# Substitutions in a nanobody against ribosomal protein L22

The target is the 50S ribosomal protein L22 of a Thermodesulfobacteriota bacterium.

Target sequence: MAKKNDKPYLLMKAVGALEKHRNLNEKEAFRIATVALQAVGLLRPRTQKLTRWGKILQRRMKISRAKRKRK

Starting nanobody sequence: QVQLVESGGGLVQAGASLRLSCAASGSIFTSPNGFMGWYRQAPGKQRELVAAIVLKYGVINYADSVKGRFTISRDRAKNMVYLQMNSLKPEDTAVYYCNFIEDVLLASGNSWGQGTQVTVSS

This is the structural model for those sequences.
């Protein structure tokens, strides 16, 4: 069983959003997030590893978050 | 619910260009995690992602088979997304669908158009 610390930030953001806004438990949120992100090409098929496109999006999201926290 | 209508398909010779348009009935820029994608499906094959954009960040992806030939773009004022297809090949023959996901992180608000046929003859 893979640990949460080994998961990409992008995946963990989706999991957190699902848990918070759709009241899903952790296992359900991981399953739905994984399938949804694979379907749009942000995760590699049959894995939880980011595609090149997924890495680019994740970097952009982290930059946006860092700007908000400076205040 | 957002309704999507594709247009711009047709029958062309190999090497030609086409521009597909996707018109949305409602705002597609209201969610920070909005996704627009172009998919295609040839007879007897599974639907495949061709090009996609995450709208807020402008992050764009292309399938390897179309990279360098196809360009996804958007017109925020007209609420439109486009797919410019250059150097068309017979293997690009398919029905092309546009797809909108209101929030890709929540896997919510998924809409599909009816599709537009693109046929490329040798």
């Amino acid at each position: 069983m893979a640990k949460k610390n080994d998961k990409p930030y992008l995946l963990m953001k989706a999991v957190g959003a699902l848990e918070k806004h759709r009241n899903l438990n952790e296992k359900e949120a991981f399953r739905i997030a994984t399938v949804a992100l694979q379907a749009v090409g942000l995760l590699r098929p049959r894995t939880q590893k980011l595609t090149r496109w997924g890495k680019i999006l994740q970097r952009r999201m982290k930059i946006s978050r860092a700007k908000r926290k400076r205040k | 619910q957002v309704q999507l209508v594709e247009s711009g398909g047709g029958l062309v010779q190999a090497g030609a260009s086409l521009r597909l348009s996707c018109a949305a009935s409602g705002s597609i820029f209201t969610s920070p995690n909005g996704f627009m994608g172009w998919y295609r499906q040839a007879p007897g094959k599974q639907r495949e992602l061709v090009a996609a954009i995450v709208l807020k960040y402008g992050v764009i992806n292309y399938a390897d088979s179309v990279k360098g030939r196809f360009t996804i773009s958007r017109d925020r004022a007209k609420n439109m997304v486009y797919l410019q297809m250059n150097s068309l090949k017979p293997e690009d023959t398919a029905v092309y669908y546009c797809n909108f996901i209101e929030d890709v992180l929540l896997a919510s608000g998924n809409s599909w158009g009816q599709g537009t046929q693109v046929t490329v003859s040798s």

Residues are numbered sequentially along each chain, not by an antibody convention. Every structure and effect described here comes from computing and comparing modelled interfaces, not from measurement.

The site is mostly helical. The binder's CDR2 loop lies against target Trp53, Ile56, Leu57, Arg60 and Met61, while CDR1 meets target Val40 and Trp53. CDR3 reaches target Val40 and a stretch from Ala14 to Arg22.

1. Binder Tyr57, which rests on target Leu57, Arg60 and Met61 and forms a backbone hydrogen bond with Arg60, is changed to Pro. Predicted affinity is about the same, and the substitution is not kept. Proline touches only Arg60, so the tyrosine's other contacts may add little, or proline's rigidity may offset their loss.

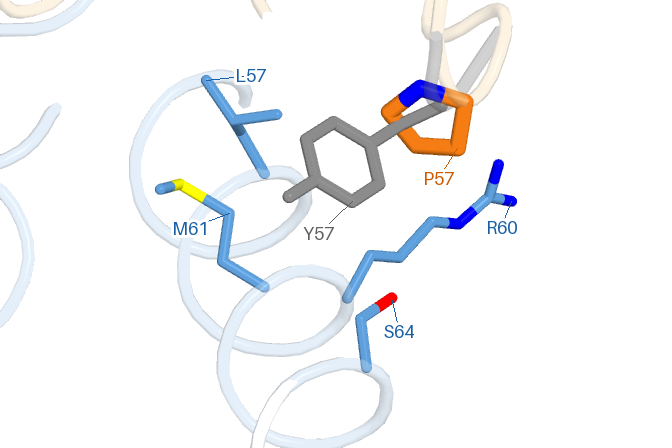
Binder Tyr57 (gray) to Pro (orange), with target Leu57, Arg60, Met61 and Ser64 in blue. These views use one predicted model apiece and draw its polar contacts as dashes; the description keeps to bonds found in a majority of the models.

2. This trial combines binder Tyr57 to Lys, Val59 to Thr and Leu106 to Tyr. Alongside Tyr57, Val59 contacts target Trp53, Ile56, Leu57 and Arg60. Leu106 meets target Ala17, Leu18 and His21, with a backbone hydrogen bond to Arg22. The variant is far less likely to bind, by the model, and is discarded. No reliable arrangement of the complex emerges. Added polarity at two largely nonpolar patches may be responsible, but no single substitution can be blamed.

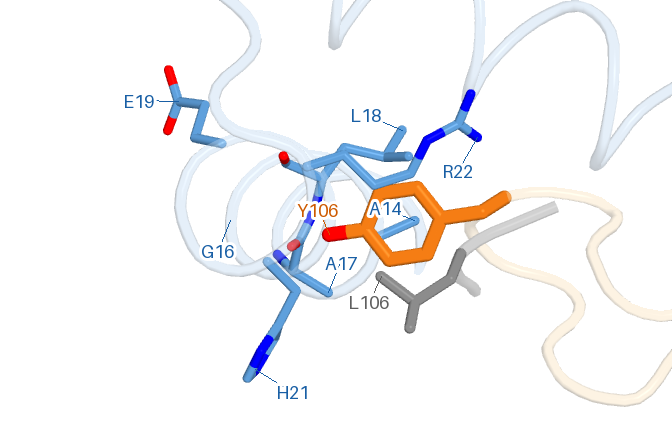
Binder Leu106 to Tyr, overlaid on the earlier pose near target Ala17, Leu18, His21 and Arg22.

3. Binder Asn61, which lies against target Trp53, is changed to Trp. The predicted loss is large, and the starting design stands. The variant cannot be placed confidently on the target, perhaps because a bulky indole has no room among the binder residues already surrounding Trp53.

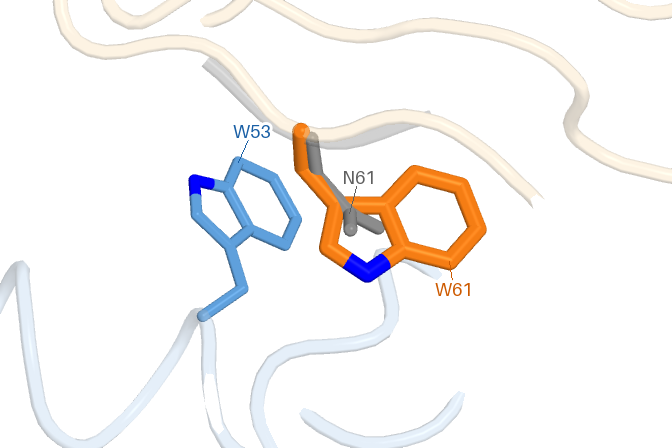
Binder Asn61 to Trp, overlaid on the earlier pose beside target Trp53.

4. In CDR3, binder Val104, which contacts target Val40, is changed to Ile. The substitution is expected to enhance affinity, and this becomes the best design so far. Isoleucine trades the Val40 contact for glancing ones with target Leu37, Leu42 and Leu57. Its extra carbon may suit these nonpolar surroundings, although such light contacts do not fully explain the gain.

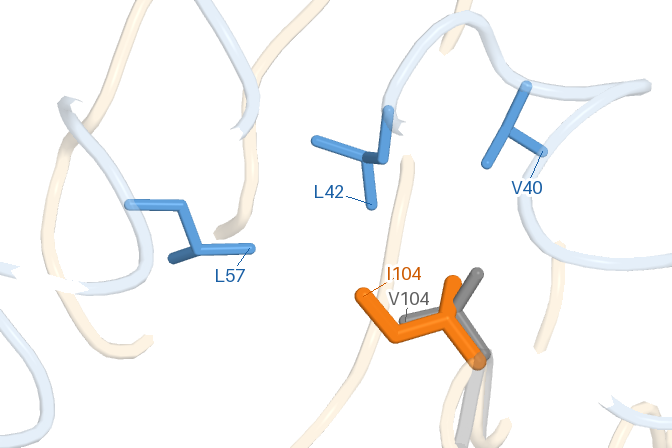
Binder Val104 to Ile, with target Val40, Leu42 and Leu57.

5. Binder Leu105, which sits against target Ala14, is changed to Ile. This is predicted to weaken binding, so leucine stays. Isoleucine touches target Lys13 as well as Ala14, showing that an added contact need not help. Branching closer to the backbone may fit this loop less comfortably.

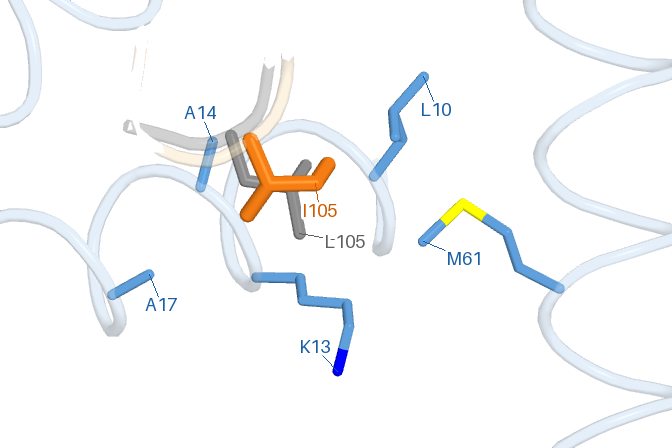
Binder Leu105 to Ile, with target Leu10, Lys13, Ala14, Ala17 and Met61.

6. In CDR1, binder Phe35, whose ring meets target Val40 and Trp53, is changed to Tyr. Modelled binding is essentially unchanged, and the substitution is not adopted. Tyrosine keeps both contacts, suggesting that the ring does the work and the hydroxyl is tolerated.

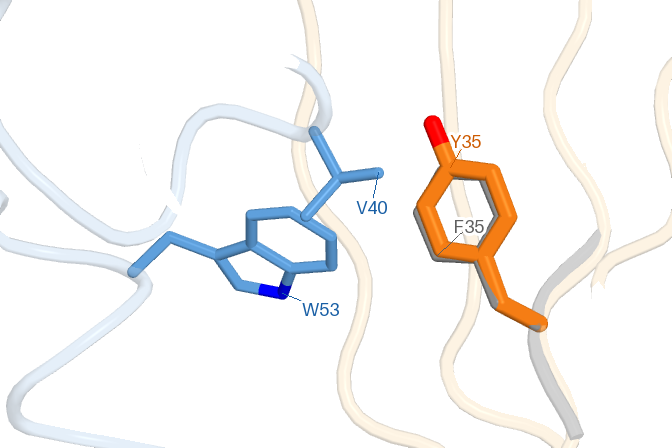
Binder Phe35 to Tyr, with target Val40 and Trp53.

7. Binder Ile101, a CDR3 residue that only grazes target Val40, is changed to Met. The variant is expected to be a weaker binder and is dropped. Methionine makes fuller contact with Val40, so contacts alone do not explain the loss. The stiffer, branched isoleucine may support the loop better.

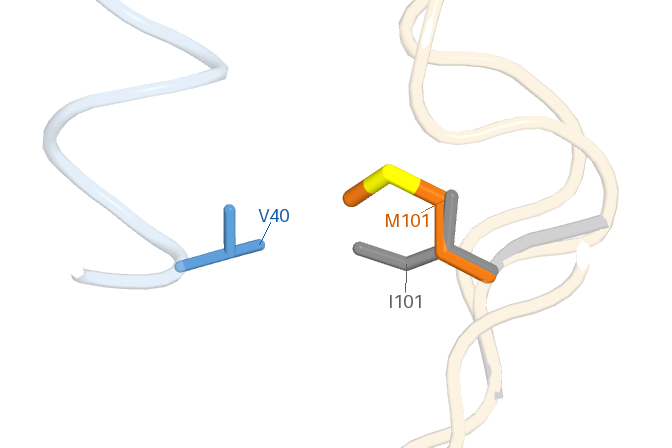
Binder Ile101 to Met, beside target Val40.

8. Binder Pro32, which has no persistent contact with the target, is changed to Arg. There is no clear predicted gain or loss, and the best design so far stands. The arginine lies near target Arg68, but any repulsion between the two positive charges appears to cost little.

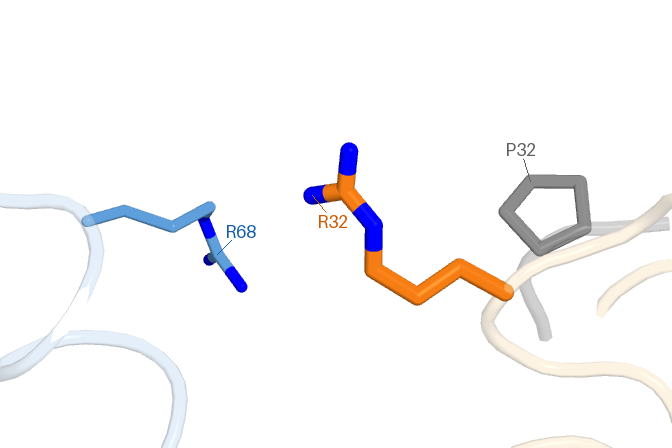
Binder Pro32 to Arg, beside target Arg68.

9. Binder Ile101, at the fringe of target Val40, is changed to Thr. This is expected to reduce affinity sharply, and isoleucine is retained. Threonine brushes Val40 much as isoleucine does. Because it keeps the branching but is smaller and polar, the position probably needs nonpolar bulk as well as a particular shape.

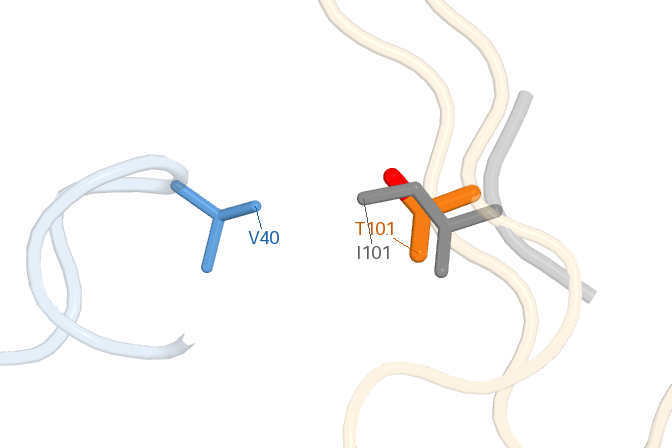
Binder Ile101 to Thr, beside target Val40.

10. Binder Thr30, a CDR1 residue with no lasting target contact, is changed to Ser. Predicted binding stays level, and threonine remains. Serine does not engage the target either, so the lost methyl group seems unimportant.

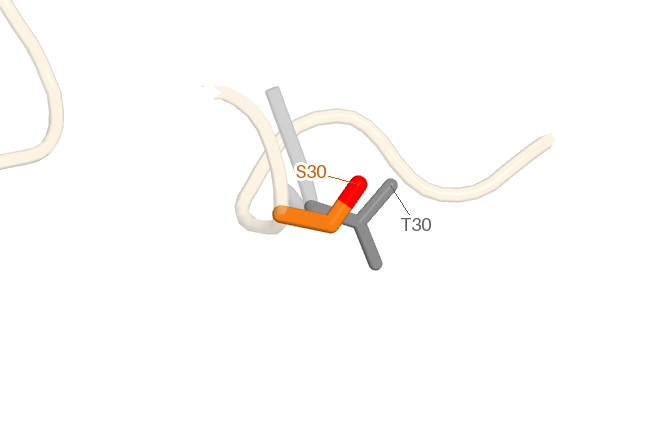
Binder Thr30 to Ser, with no target residue near enough to draw.

11. Three CDR1 substitutions are made together: binder Pro32 to Arg, Phe35 to Tyr and Met36 to Val. Of the old residues, only Phe35 consistently touches the target, at Val40 and Trp53. The result is a predicted gain, and all three are carried forward. Tyr35 preserves the ring contacts, while Arg32 and Val36 make no steady ones, so the contacts offer no explanation. Since the first two substitutions are neutral singly, either Val36 or the combination may adjust how the loop sits.

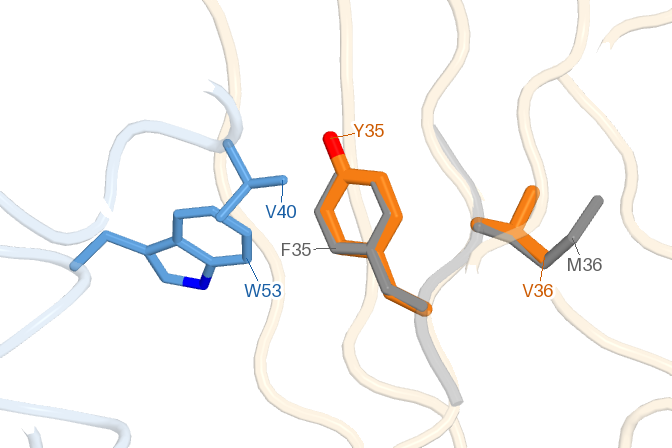
Binder Phe35 to Tyr and Met36 to Val, with target Val40 and Trp53.

12. In CDR2, binder Lys56, which does not consistently reach the target, is changed to Tyr. This is predicted to strengthen binding and gives a new best design so far. Tyrosine only skims target Ser64, but elsewhere binder Arg32, Leu105 and Leu106 pick up contacts with target Arg68, Lys13 and Leu18, respectively. The binder may settle more closely overall, and removing a positive charge may help against so basic a target.

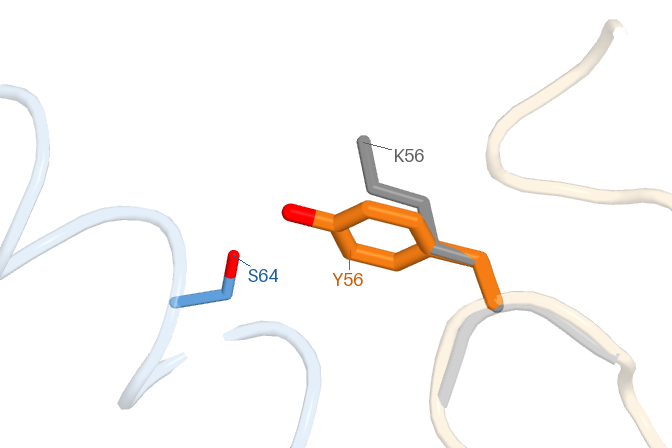
Binder Lys56 to Tyr, beside target Ser64.

13. This trial combines binder Tyr57 to Ile, Gly58 to Leu and Ile60 to Glu. Tyr57 covers target Leu57, Arg60 and Met61, Gly58 has no stable contact, and Ile60 grazes target Trp53. The variant is expected to be a much weaker binder and is set aside. Ile57 retains Arg60 and Met61 but loses Leu57 and the backbone hydrogen bond, while Leu58 and Glu60 lightly touch target Arg60 and Trp53, respectively. Elsewhere, binder Val59 loses target Ile56, binder Leu105 exchanges target Lys13 for Met61, and binder Lys67 approaches the likewise positive target Arg52. Losing a flexible glycine or adding a charge could distort CDR2, but the effects cannot be separated.

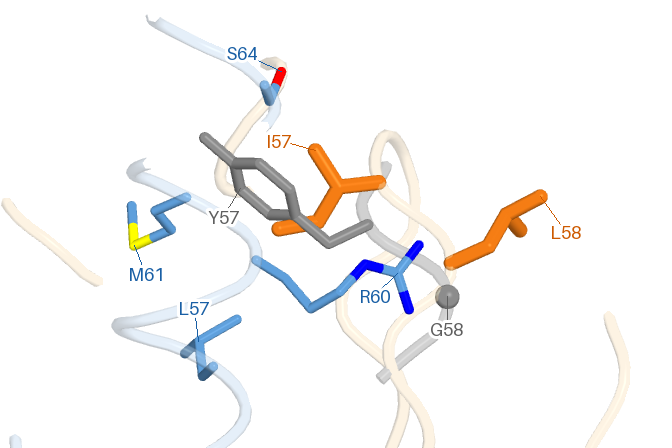
Binder Tyr57 to Ile and Gly58 to Leu, with target Leu57, Arg60, Met61 and Ser64.

14. Binder Thr30, still without a regular partner on the target, is changed to Ser in the updated design. Computed affinity again hardly moves, and the substitution is left out. Serine also makes no steady contact, consistent with a position outside the interface.

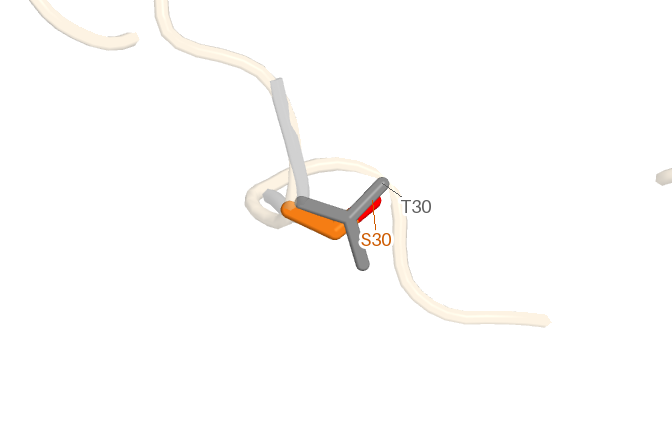
Binder Thr30 to Ser, with no target residue within drawing range.

15. Binder Arg32, which now rests against target Arg68 despite their like charges, is changed to Val. The variant is less likely to bind, by the model, so arginine stays. Valine loses that contact, and binder Lys67 moves near the positive target Arg52. Arginine side chains can stack, which may be useful here. Any benefit seems to depend on the rest of the design, since arginine is no better than proline in trial 8.

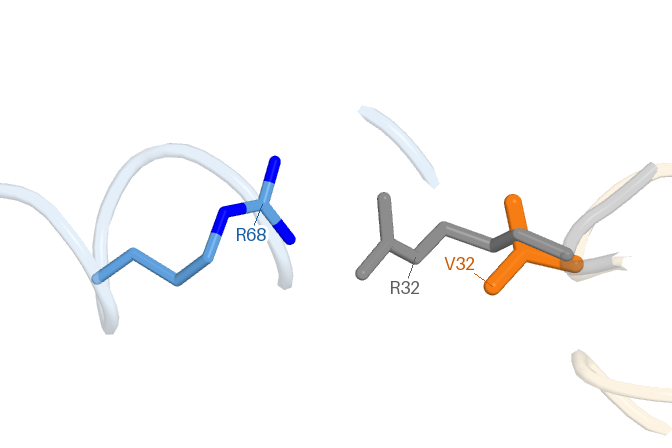
Binder Arg32 to Val, beside target Arg68.

16. Binder Tyr35, which lies against target Val40 and Trp53, is changed to Asp. A large predicted loss follows, and tyrosine is kept. The model finds no dependable placement for this variant. A short, charged side chain probably cannot cover the nonpolar surface that suits both phenylalanine and tyrosine, and burying its charge would be costly.

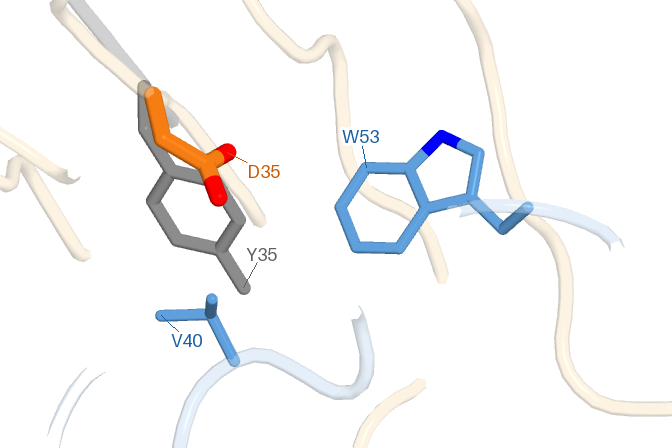
Binder Tyr35 to Asp, overlaid on the earlier pose with target Val40 and Trp53.

The best design overall comes from trial 12 and carries Pro32 to Arg, Phe35 to Tyr, Met36 to Val, Lys56 to Tyr and Val104 to Ile. Its interface is modelled with confidence, and it is expected to be a much stronger binder than the starting nanobody.

Final sequence: QVQLVESGGGLVQAGASLRLSCAASGSIFTSRNGYVGWYRQAPGKQRELVAAIVLYYGVINYADSVKGRFTISRDRAKNMVYLQMNSLKPEDTAVYYCNFIEDILLASGNSWGQGTQVTVSS

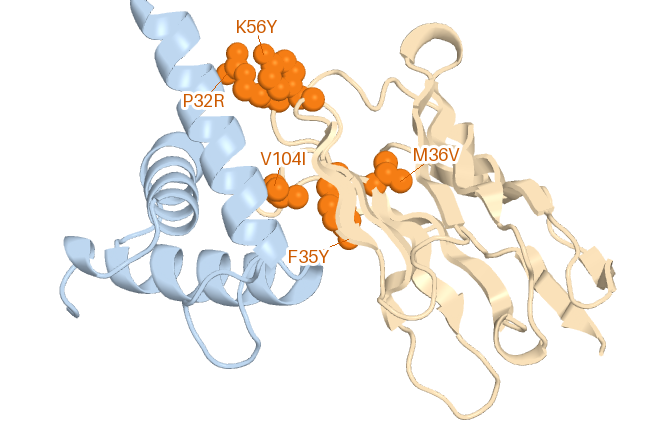
The final complex, with the target pale blue, the binder pale orange and the substituted side chains as orange spheres.

The predictions favor a binder that covers two largely nonpolar patches. Around target Val40, Trp53 and Leu57, they favor an aromatic ring at binder position 35, joined by the compact Ala52, Val54, Val59 and Asn61. Binder Tyr57 extends this patch, although proline serves about as well. Along target Lys13 to Arg22, binder Leu105 and Leu106 carry the contact, with leucine preferred to isoleucine at 105. At the margins, the model prefers isoleucine at binder positions 101 and 104, tyrosine over lysine at 56 and, in the final setting alongside Val36, arginine over valine at 32. It disfavors aspartate at 35, tryptophan at 61, and methionine or threonine at 101, as well as the combined substitutions that bring charged residues into the stretch from 57 to 60.